The starting design is a 112-residue nanobody that sits against several loops and a short helical stretch of its target, a gamma-glutamylcyclotransferase family protein. Every structure here is computed, and every binding outcome is inferred from those structures rather than measured.

Target sequence: MSIYVFVYGTLRAGEINDLARAAAARGLPAASHVGPASVPGMLVDFGNWPGLIPVDDGRRVRGDVYRVDPAMIALLDEIEEYEPGKPGCFVRRTVSARLEGAATNALLRCEYYPIDPALRAAAVDIAGDDWIAHRLSRTKQDAR

Starting nanobody: EVQLVESGGGLVQAGGSLRLSCVASGIDISRAFMAWYRQPPGNERDWVATIYRDSTLYADSVKGRFTVSRDNAKNTLYLQMNSLEPEDTATYYCWDALRDIWGQGTLVTVSS

In silico complex, binder last:
């Protein structure tokens, strides 16, 4: 059976926890890229990690949807250090992701890992909607 | 029971350095989401720095002067403060953000 995951940060292609690389390293079935998408939310910067905070004010966060084998969920929980009933930065939830380019705003129910909103007090808001764009612009600034 | 105890505050001349410590008990600091805050006299608490695993983040006012770190073997969080300015005068607190637990604070006074 298919499970859909929305990734917005370090699990995206080319990022430090790249989902496809992680699956291959563990011998799991390859994830299938469905396409770029967005979900309601805003981003914060923790330095090496973004966080997504769900919001209901029209802001959205850009990312990608993958179709994955159910065994991948255990690996993603491990990467995000999510354990039900225990305090943690990232929490697994579901969301309706809006697929980019769809004529009718196609929606797909996805698993994703937003953060505990209280952690915003210990982070820096990201004005934009895309972690990769933010990280790349920050890296150019730091290198200068 | 989680407890955080700050120490290392004191009086220092402008341009000087101090190292603050936050000793944790009841949690494994290597897995905690930790921050430093400061409360200048008569003002609100202001965020200073964050550490989570290998990631660190700083308020603009302290970048390049302050360094947050931890010693997992001692279960201790540190704030190294260099090039101190009178505006850095405050009570400094460590905070476990996931559990919303604060230490008692340690006073830093920077004289001109």
């Amino acid at each position: 059976m298919s499970i859909y995951v929305f990734v917005y940060g370090t699990l995206r292609a080319g990022e430090i926890n790249d989902l496809a690389r992680a699956a291959a390293a563990r011998g799991l079935p390859a994830a299938s890229h469905v396409g770029p998408a967005s979900v309601p939310g805003m981003l914060v910067d923790f330095g090496n990690w973004p966080g997504l905070i769900p919001v209901d004010d029209g802001r959205r966060v850009r990312g990608d949807v993958y179709r994955v084998d159910p065994a991948m969920i255990a690996l993603l929980d491990e990467i995000e250090e999510y354990e039900p009933g225990k305090p943690g930065c990232f929490v697994r939830r579901t969301v309706s992701a809006r697929l980019e380019g769809a004529a009718t705003n196609a929606l797909l129910r996805c698993e994703y890992y937003p953060i505990d909103p209280a952690l915003r007090a210990a982070a820096v808001d990201i004005a934009g909607d895309d972690w990769i764009a933010h990280r790349l612009s920050r890296t150019k600034q730091d290198a200068r | 029971e989680v407890q955080l105890v700050e120490s290392g505050g004191g009086l220092v001349q402008a341009g000087g350095s101090l190292r603050l410590s936050c000793v944790a008990s009841g949690i494994d600091i290597s897995r905690a989401f930790m921050a430093w805050y400061r409360q200048p006299p008569g003002n609100e608490r202001d965020w200073v720095a964050t550490i989570y695993r290998d990631s660190t983040l700083y308020a603009d006012s302290v970048k390049g002067r302050f360094t947050v770190s931890r010693d997992n073997a001692k279960n201790t969080l540190y704030l190294q403060m260099n090039s101190l300015e009178p505006e850095d005068t405050a009570t400094y607190y460590c905070w476990d953000a996931l559990r919303d637990i604060w230490g008692q604070g340690t006073l830093v006074t920077v004289s001109s």

Residues are numbered sequentially along each chain, not by an antibody scheme. In the binder's CDR1, F33 rests against target F46, C89, L119 and A122. In CDR2, T50 hydrogen-bonds to the backbone of target A122, Y52 touches target C89, and R53 lies against target W49 while forming a salt bridge with E81. Binder S55 hydrogen-bonds to the backbone of target F46 and N48, and binder L57 covers target F46, A123 and V124.

From CDR3, W95 meets target A121, and L98 meets target G88 and L119. The framework takes part too: Y37 hydrogen-bonds to the backbone of target A121, and W47 leans on target A122 and V124. Each trial is compared with the parent, meaning the best design so far.

## Trial 1: L57T and L98T

Should we worry about binding after L57T and L98T? Yes, it is predicted to worsen sharply. The parent's leucines cover target F46, A123 and V124 in one place and G88 and L119 in another, whereas the variant cannot be placed reliably. Shorter, more polar threonines probably suit these nonpolar patches poorly, though their separate effects are unknown.

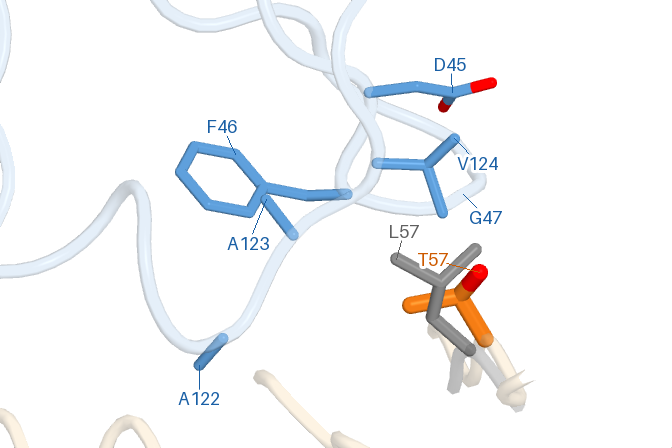
L57T beside target F46, A123 and V124, with the old side chain gray, the new one orange and target residues blue. Only one of the repeated predictions is pictured each time, with dashes for its possible hydrogen bonds; a bond that most other predictions lack is treated as absent in the text.

## Trial 2: T56L and W95Y

Does the variant with T56L and W95Y outperform the parent? No, it is predicted to bind far worse. Binder T56 only grazes target F46 and G47, while W95 rests on target A121, and with both replaced no dependable arrangement emerges. Added bulk at 56 or the smaller ring at 95 could be responsible.

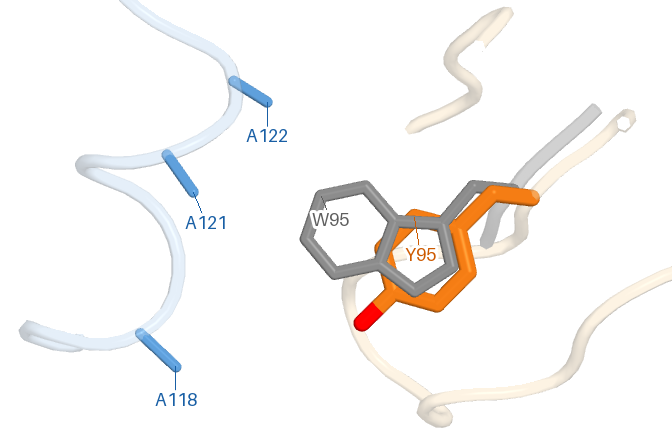
W95Y near target A118, A121 and A122.

## Trial 3: T50A

What does T50A do to binding? It severely impairs predicted binding. Binder T50 touches target A122 and hydrogen-bonds to its backbone, while the alanine variant has no clear docking position. Alanine lacks the hydroxyl and fills less space, so either loss may matter.

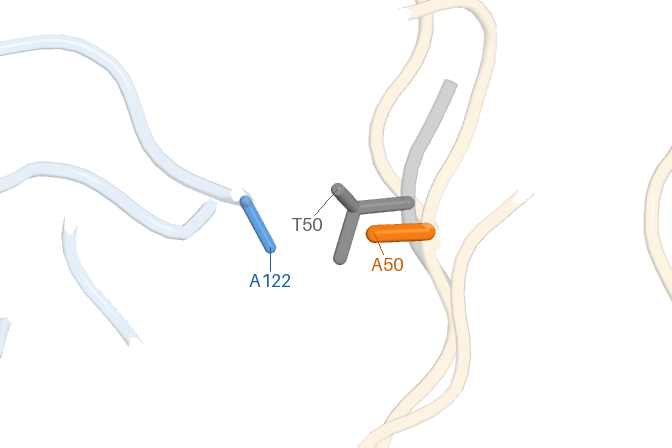
T50A next to target A122.

## Trial 4: R53K

Does binding go down after R53K? No, it is predicted to stay about level, and the parent keeps R53. Lysine packs less against target E81 but preserves the salt bridge to it and the contact with W49. A long, positively charged side chain of either kind seems to serve.

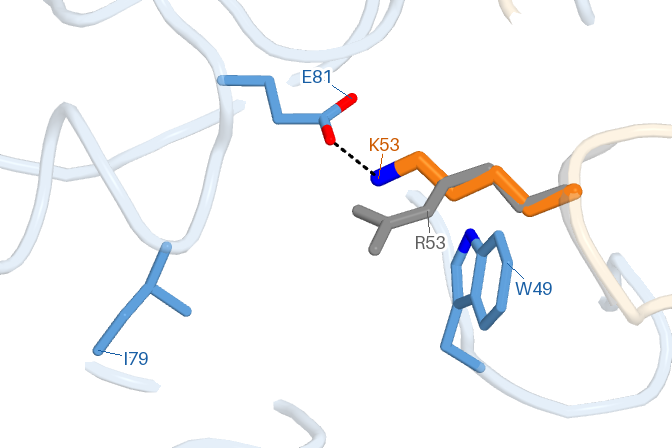
R53K with target W49, I79 and E81.

## Trial 5: F33L

Following F33L, how does the binder compare with the parent? It is predicted to bind better, and F33L is carried forward. Phenylalanine contacts target F46, C89, L119 and A122, whereas leucine here keeps only L119, so the contacts alone do not explain the gain. Perhaps a smaller hydrophobic side chain lets its neighbours settle more comfortably.

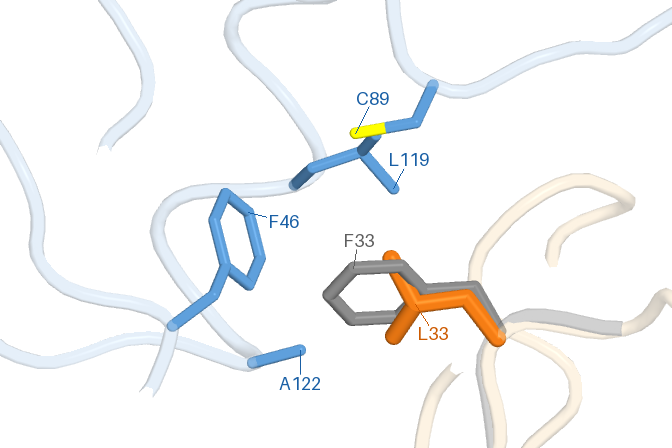
F33L among target F46, C89, L119 and A122.

## Trial 6: R31K

Should the R31K variant bind worse than the parent? Yes, it is expected to bind much worse. Binder R31 has no steady contact with the target in this parent, yet the lysine variant cannot be positioned with confidence. The charge is unchanged, and the contacts offer no explanation.

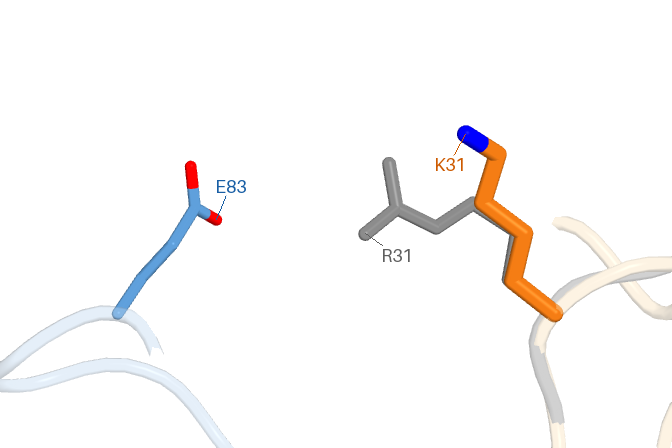
R31K near target E83, with the variant laid onto the parent's pose.

## Trial 7: R53L

Is R53L a cause for concern? Yes, predicted binding falls a long way. Leucine still lies against target W49 but loses arginine's packing and salt bridge with E81. Since lysine is tolerated, this suggests that the charge pairing matters and that nonpolar contact with W49 is not enough.

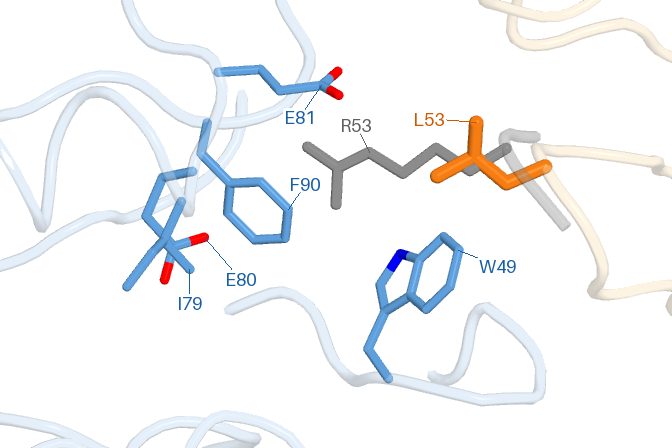
R53L with target W49, E81 and F90.

## Trial 8: R53D and L98F

Do R53D and L98F together beat the parent? No, the variant falls far short in predicted binding and has no trustworthy placement. In the parent, R53 pairs with target E81, and L98 fits against target G88, C89 and L119. Aspartate may repel E81 and phenylalanine may crowd the loop, but neither effect is isolated.

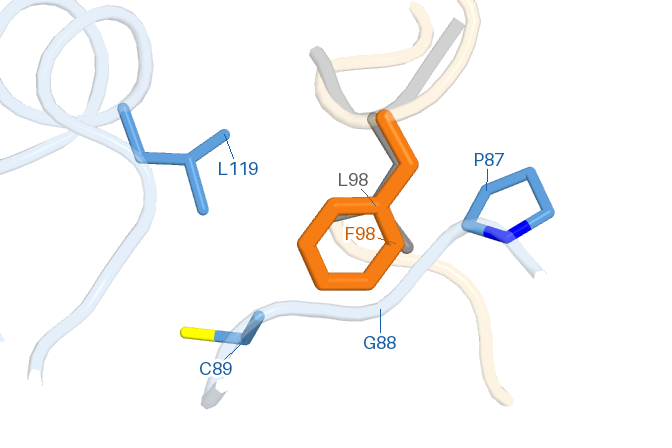
L98F laid onto the parent's pose, beside target P87, G88, C89 and L119.

## Trial 9: T50I

How would you characterise the effect of T50I? Predicted binding is badly impaired, and the binder's position becomes uncertain. Isoleucine keeps threonine's branched shape but is larger and has no hydroxyl to offer the backbone of target A122. Extra hydrophobic surface apparently cannot replace that hydrogen bond.

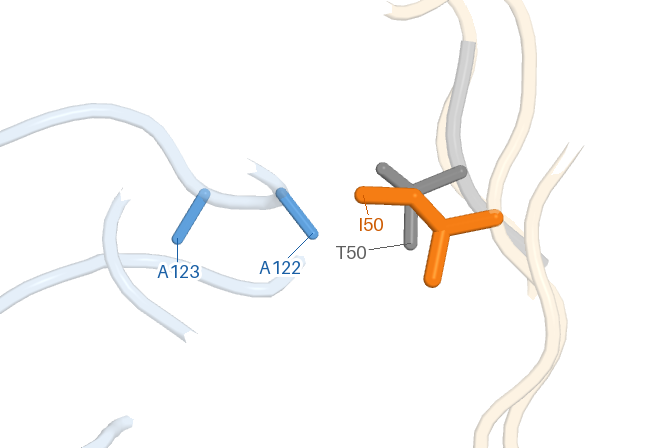
T50I next to target A122 and A123.

## Trial 10: Y52F and L57Y

Does binding drop with Y52F and L57Y? Yes, it is predicted to drop steeply. The parent's Y52 touches target W49 and C89, and its L57 covers target F46, A123 and V124, but the variant yields no convincing complex. Tyrosine may be too bulky at 57, although this trial alone cannot separate the substitutions.

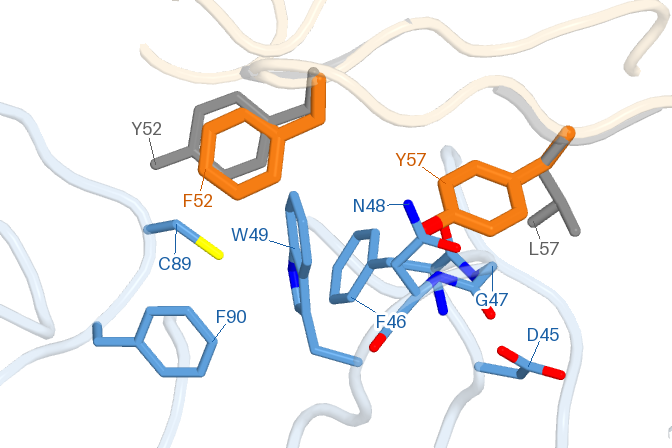
L57Y and Y52F laid onto the parent's pose, near target F46, W49, C89 and F90.

## Trial 11: T50L

With T50L, how does the binder measure up to the parent? It is predicted to bind far worse, with no reliable fit to the target. Like alanine and isoleucine, leucine cannot make threonine's side-chain hydrogen bond to target A122. Smaller and larger replacements all fare badly, which points to the hydroxyl.

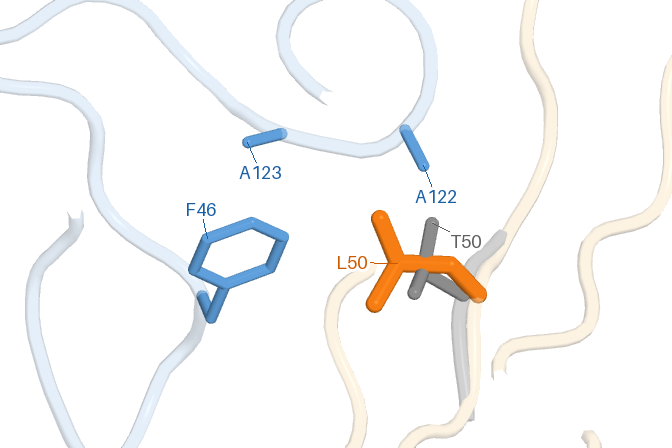
T50L laid onto the parent's pose, beside target F46, A122 and A123.

## Trial 12: A35F and R53F

Would you expect weaker binding from A35F with R53F? Yes, the prediction is much weaker binding, and the docking is unresolved. Binder A35 has no steady target contact, and a large ring there might disturb its neighbours. Phenylalanine at 53 also removes the charge that pairs with target E81, so either substitution could account for the loss.

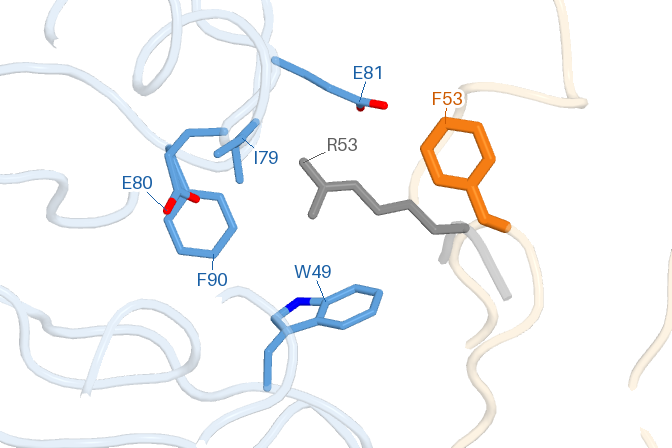
R53F laid onto the parent's pose, with target W49, E81 and F90.

## Trial 13: W95M

Need we be uneasy about W95M? Yes, binding is predicted to suffer greatly. In this parent W95 rests on target A121 and A122, while the methionine variant finds no assured position. A flexible chain probably cannot cover these small helical residues as tryptophan's broad, rigid ring does.

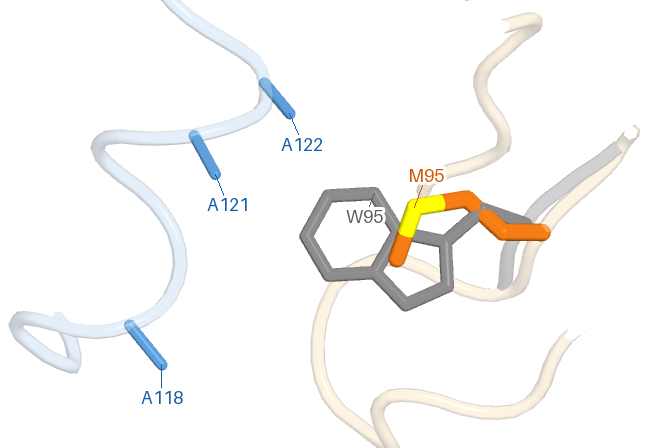
W95M laid onto the parent's pose, near target A118, A121 and A122.

## Trial 14: Y52F and L57I

Does the variant with Y52F and L57I outperform the parent? Yes, it is predicted to bind better, and both substitutions are carried forward. Binder F52 keeps tyrosine's contacts with target W49 and C89 and adds F46 and F90. Binder I57 holds target F46 and A123 but gives up V124. Elsewhere, binder R31 gains a salt bridge with target E81, and L98 trades target L119 for P87.

Losing the hydroxyl may let the ring at 52 nestle into this aromatic patch, though the credit belongs to the pair. Trial 10 has the same parent and also includes Y52F, so the predictions clearly prefer isoleucine to tyrosine at 57.

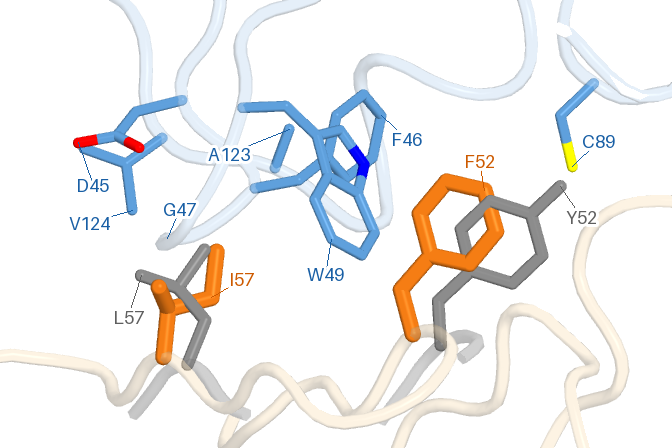
L57I and Y52F with target F46, W49, C89, A123 and V124.

## Trial 15: R31H and F52V

What becomes of binding with R31H and F52V? It is predicted to be impaired. Histidine only brushes target E81, where arginine forms a salt bridge, and valine keeps target W49 but loses F46, C89 and F90. Binder L98 regains target L119, apparently too little to compensate. Either substitution may contribute to the decline.

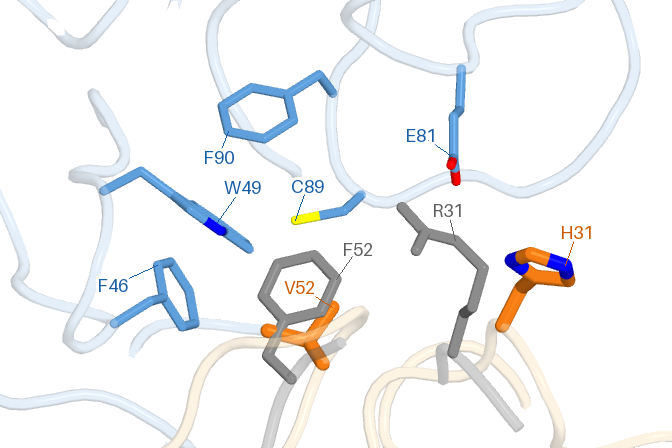
F52V and R31H with target F46, W49, E81, C89 and F90.

## Trial 16: F52Y and I57A

Is binding lower after F52Y and I57A? Yes, predicted binding is far lower, and the variant cannot be located confidently on the target. The hydroxyl returns to a ring that sits among target F46, W49, C89 and F90 in the parent. Alanine is also probably too short to cover target F46 and A123 as isoleucine does, but the effects cannot be separated.

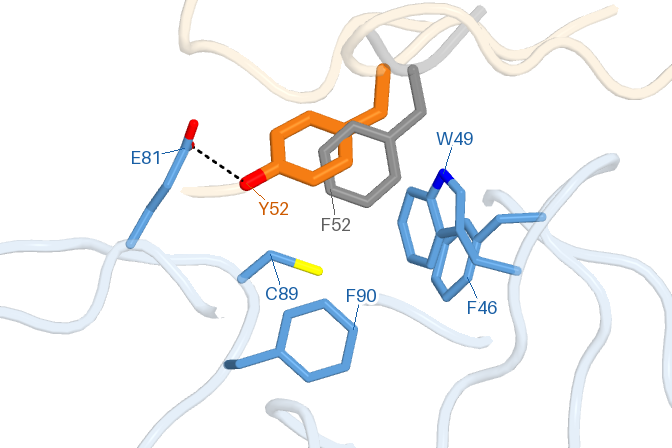
F52Y among target F46, W49, C89 and F90.

## Trial 17: F52I and R53Y

Following F52I and R53Y, where does the binder stand against the parent? It is predicted to bind much worse. Of phenylalanine's target contacts, I52 retains only W49. Binder Y53 touches target W49 and E81 and hydrogen-bonds to E81, but the salt bridge is gone. Although binder L98 regains target L119, the new contacts seem unable to offset losing both the ring at 52 and the charge at 53.

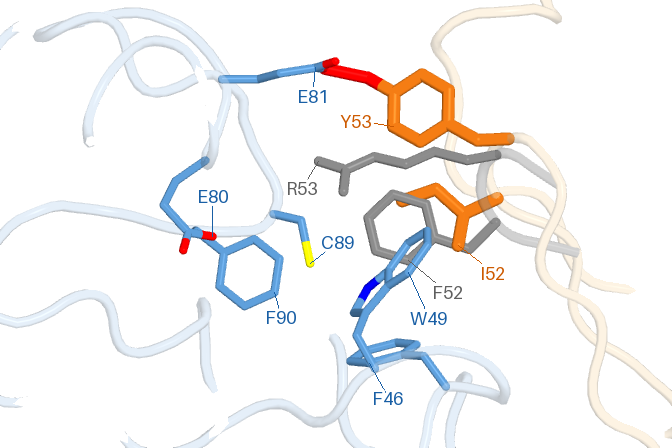
R53Y and F52I with target F46, W49, E81, C89 and F90.

## Trial 18: L98V

Should the L98V variant bind worse than the parent? No, it is predicted to bind better, and L98V is kept. Valine preserves leucine's contacts with target P87, G88 and C89 and also reaches L119, while binder L33 loses touch with target C89. A compact hydrophobic side chain may fit more neatly between this loop and the helix.

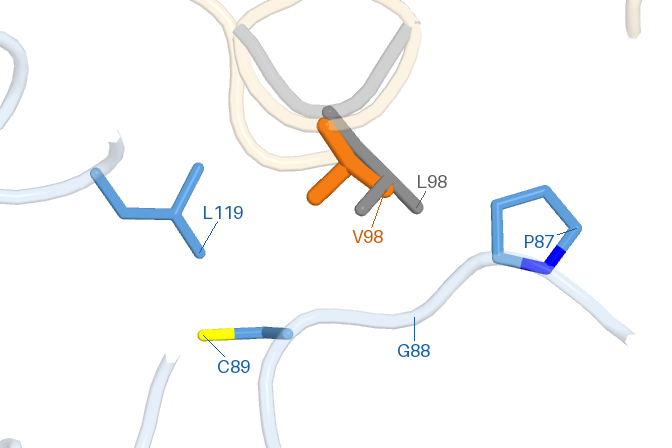
L98V beside target P87, G88, C89 and L119.

## What this target wants

The best design carries F33L, Y52F, L57I and L98V. It is predicted to bind far better than the starting nanobody, and its interface is modelled with confidence.

Final nanobody: EVQLVESGGGLVQAGGSLRLSCVASGIDISRALMAWYRQPPGNERDWVATIFRDSTIYADSVKGRFTVSRDNAKNTLYLQMNSLEPEDTATYYCWDAVRDIWGQGTLVTVSS

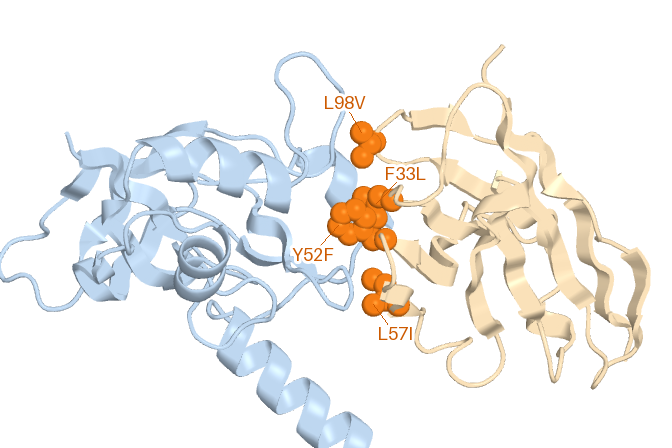
The whole final complex, with the target pale blue, the binder pale orange and the side chains that differ from the start as orange spheres.

The predictions favor carefully sized hydrophobic side chains across the middle of the site. Phenylalanine suits binder position 52, facing target F46, W49, C89 and F90. Around it, they favor leucine at 33 against target F46, L119 and A122, isoleucine at 57 against target F46 and A123, and valine at 98 between the target's P87 to C89 loop and L119. At both 33 and 98, a modest reduction in size improves predicted binding.

They also favor keeping specific polar partners: threonine at 50 for the backbone of target A122, and arginine or lysine at 53 for target E81. Binder R31, which also pairs with E81 in the final model, is worth retaining, as is W95 over target A121 and A122. Binder Y37 and S55 supply hydrogen bonds to the target backbone and W47 adds packing, but these positions are untested.

The predictions argue against nonpolar replacements at 50, an uncharged side chain at 53, lysine at 31 and methionine at 95. With less certainty, because they appear only in paired substitutions, they also disfavor aspartate at 53, valine or isoleucine at 52, alanine, threonine or tyrosine at 57, and threonine or phenylalanine at 98.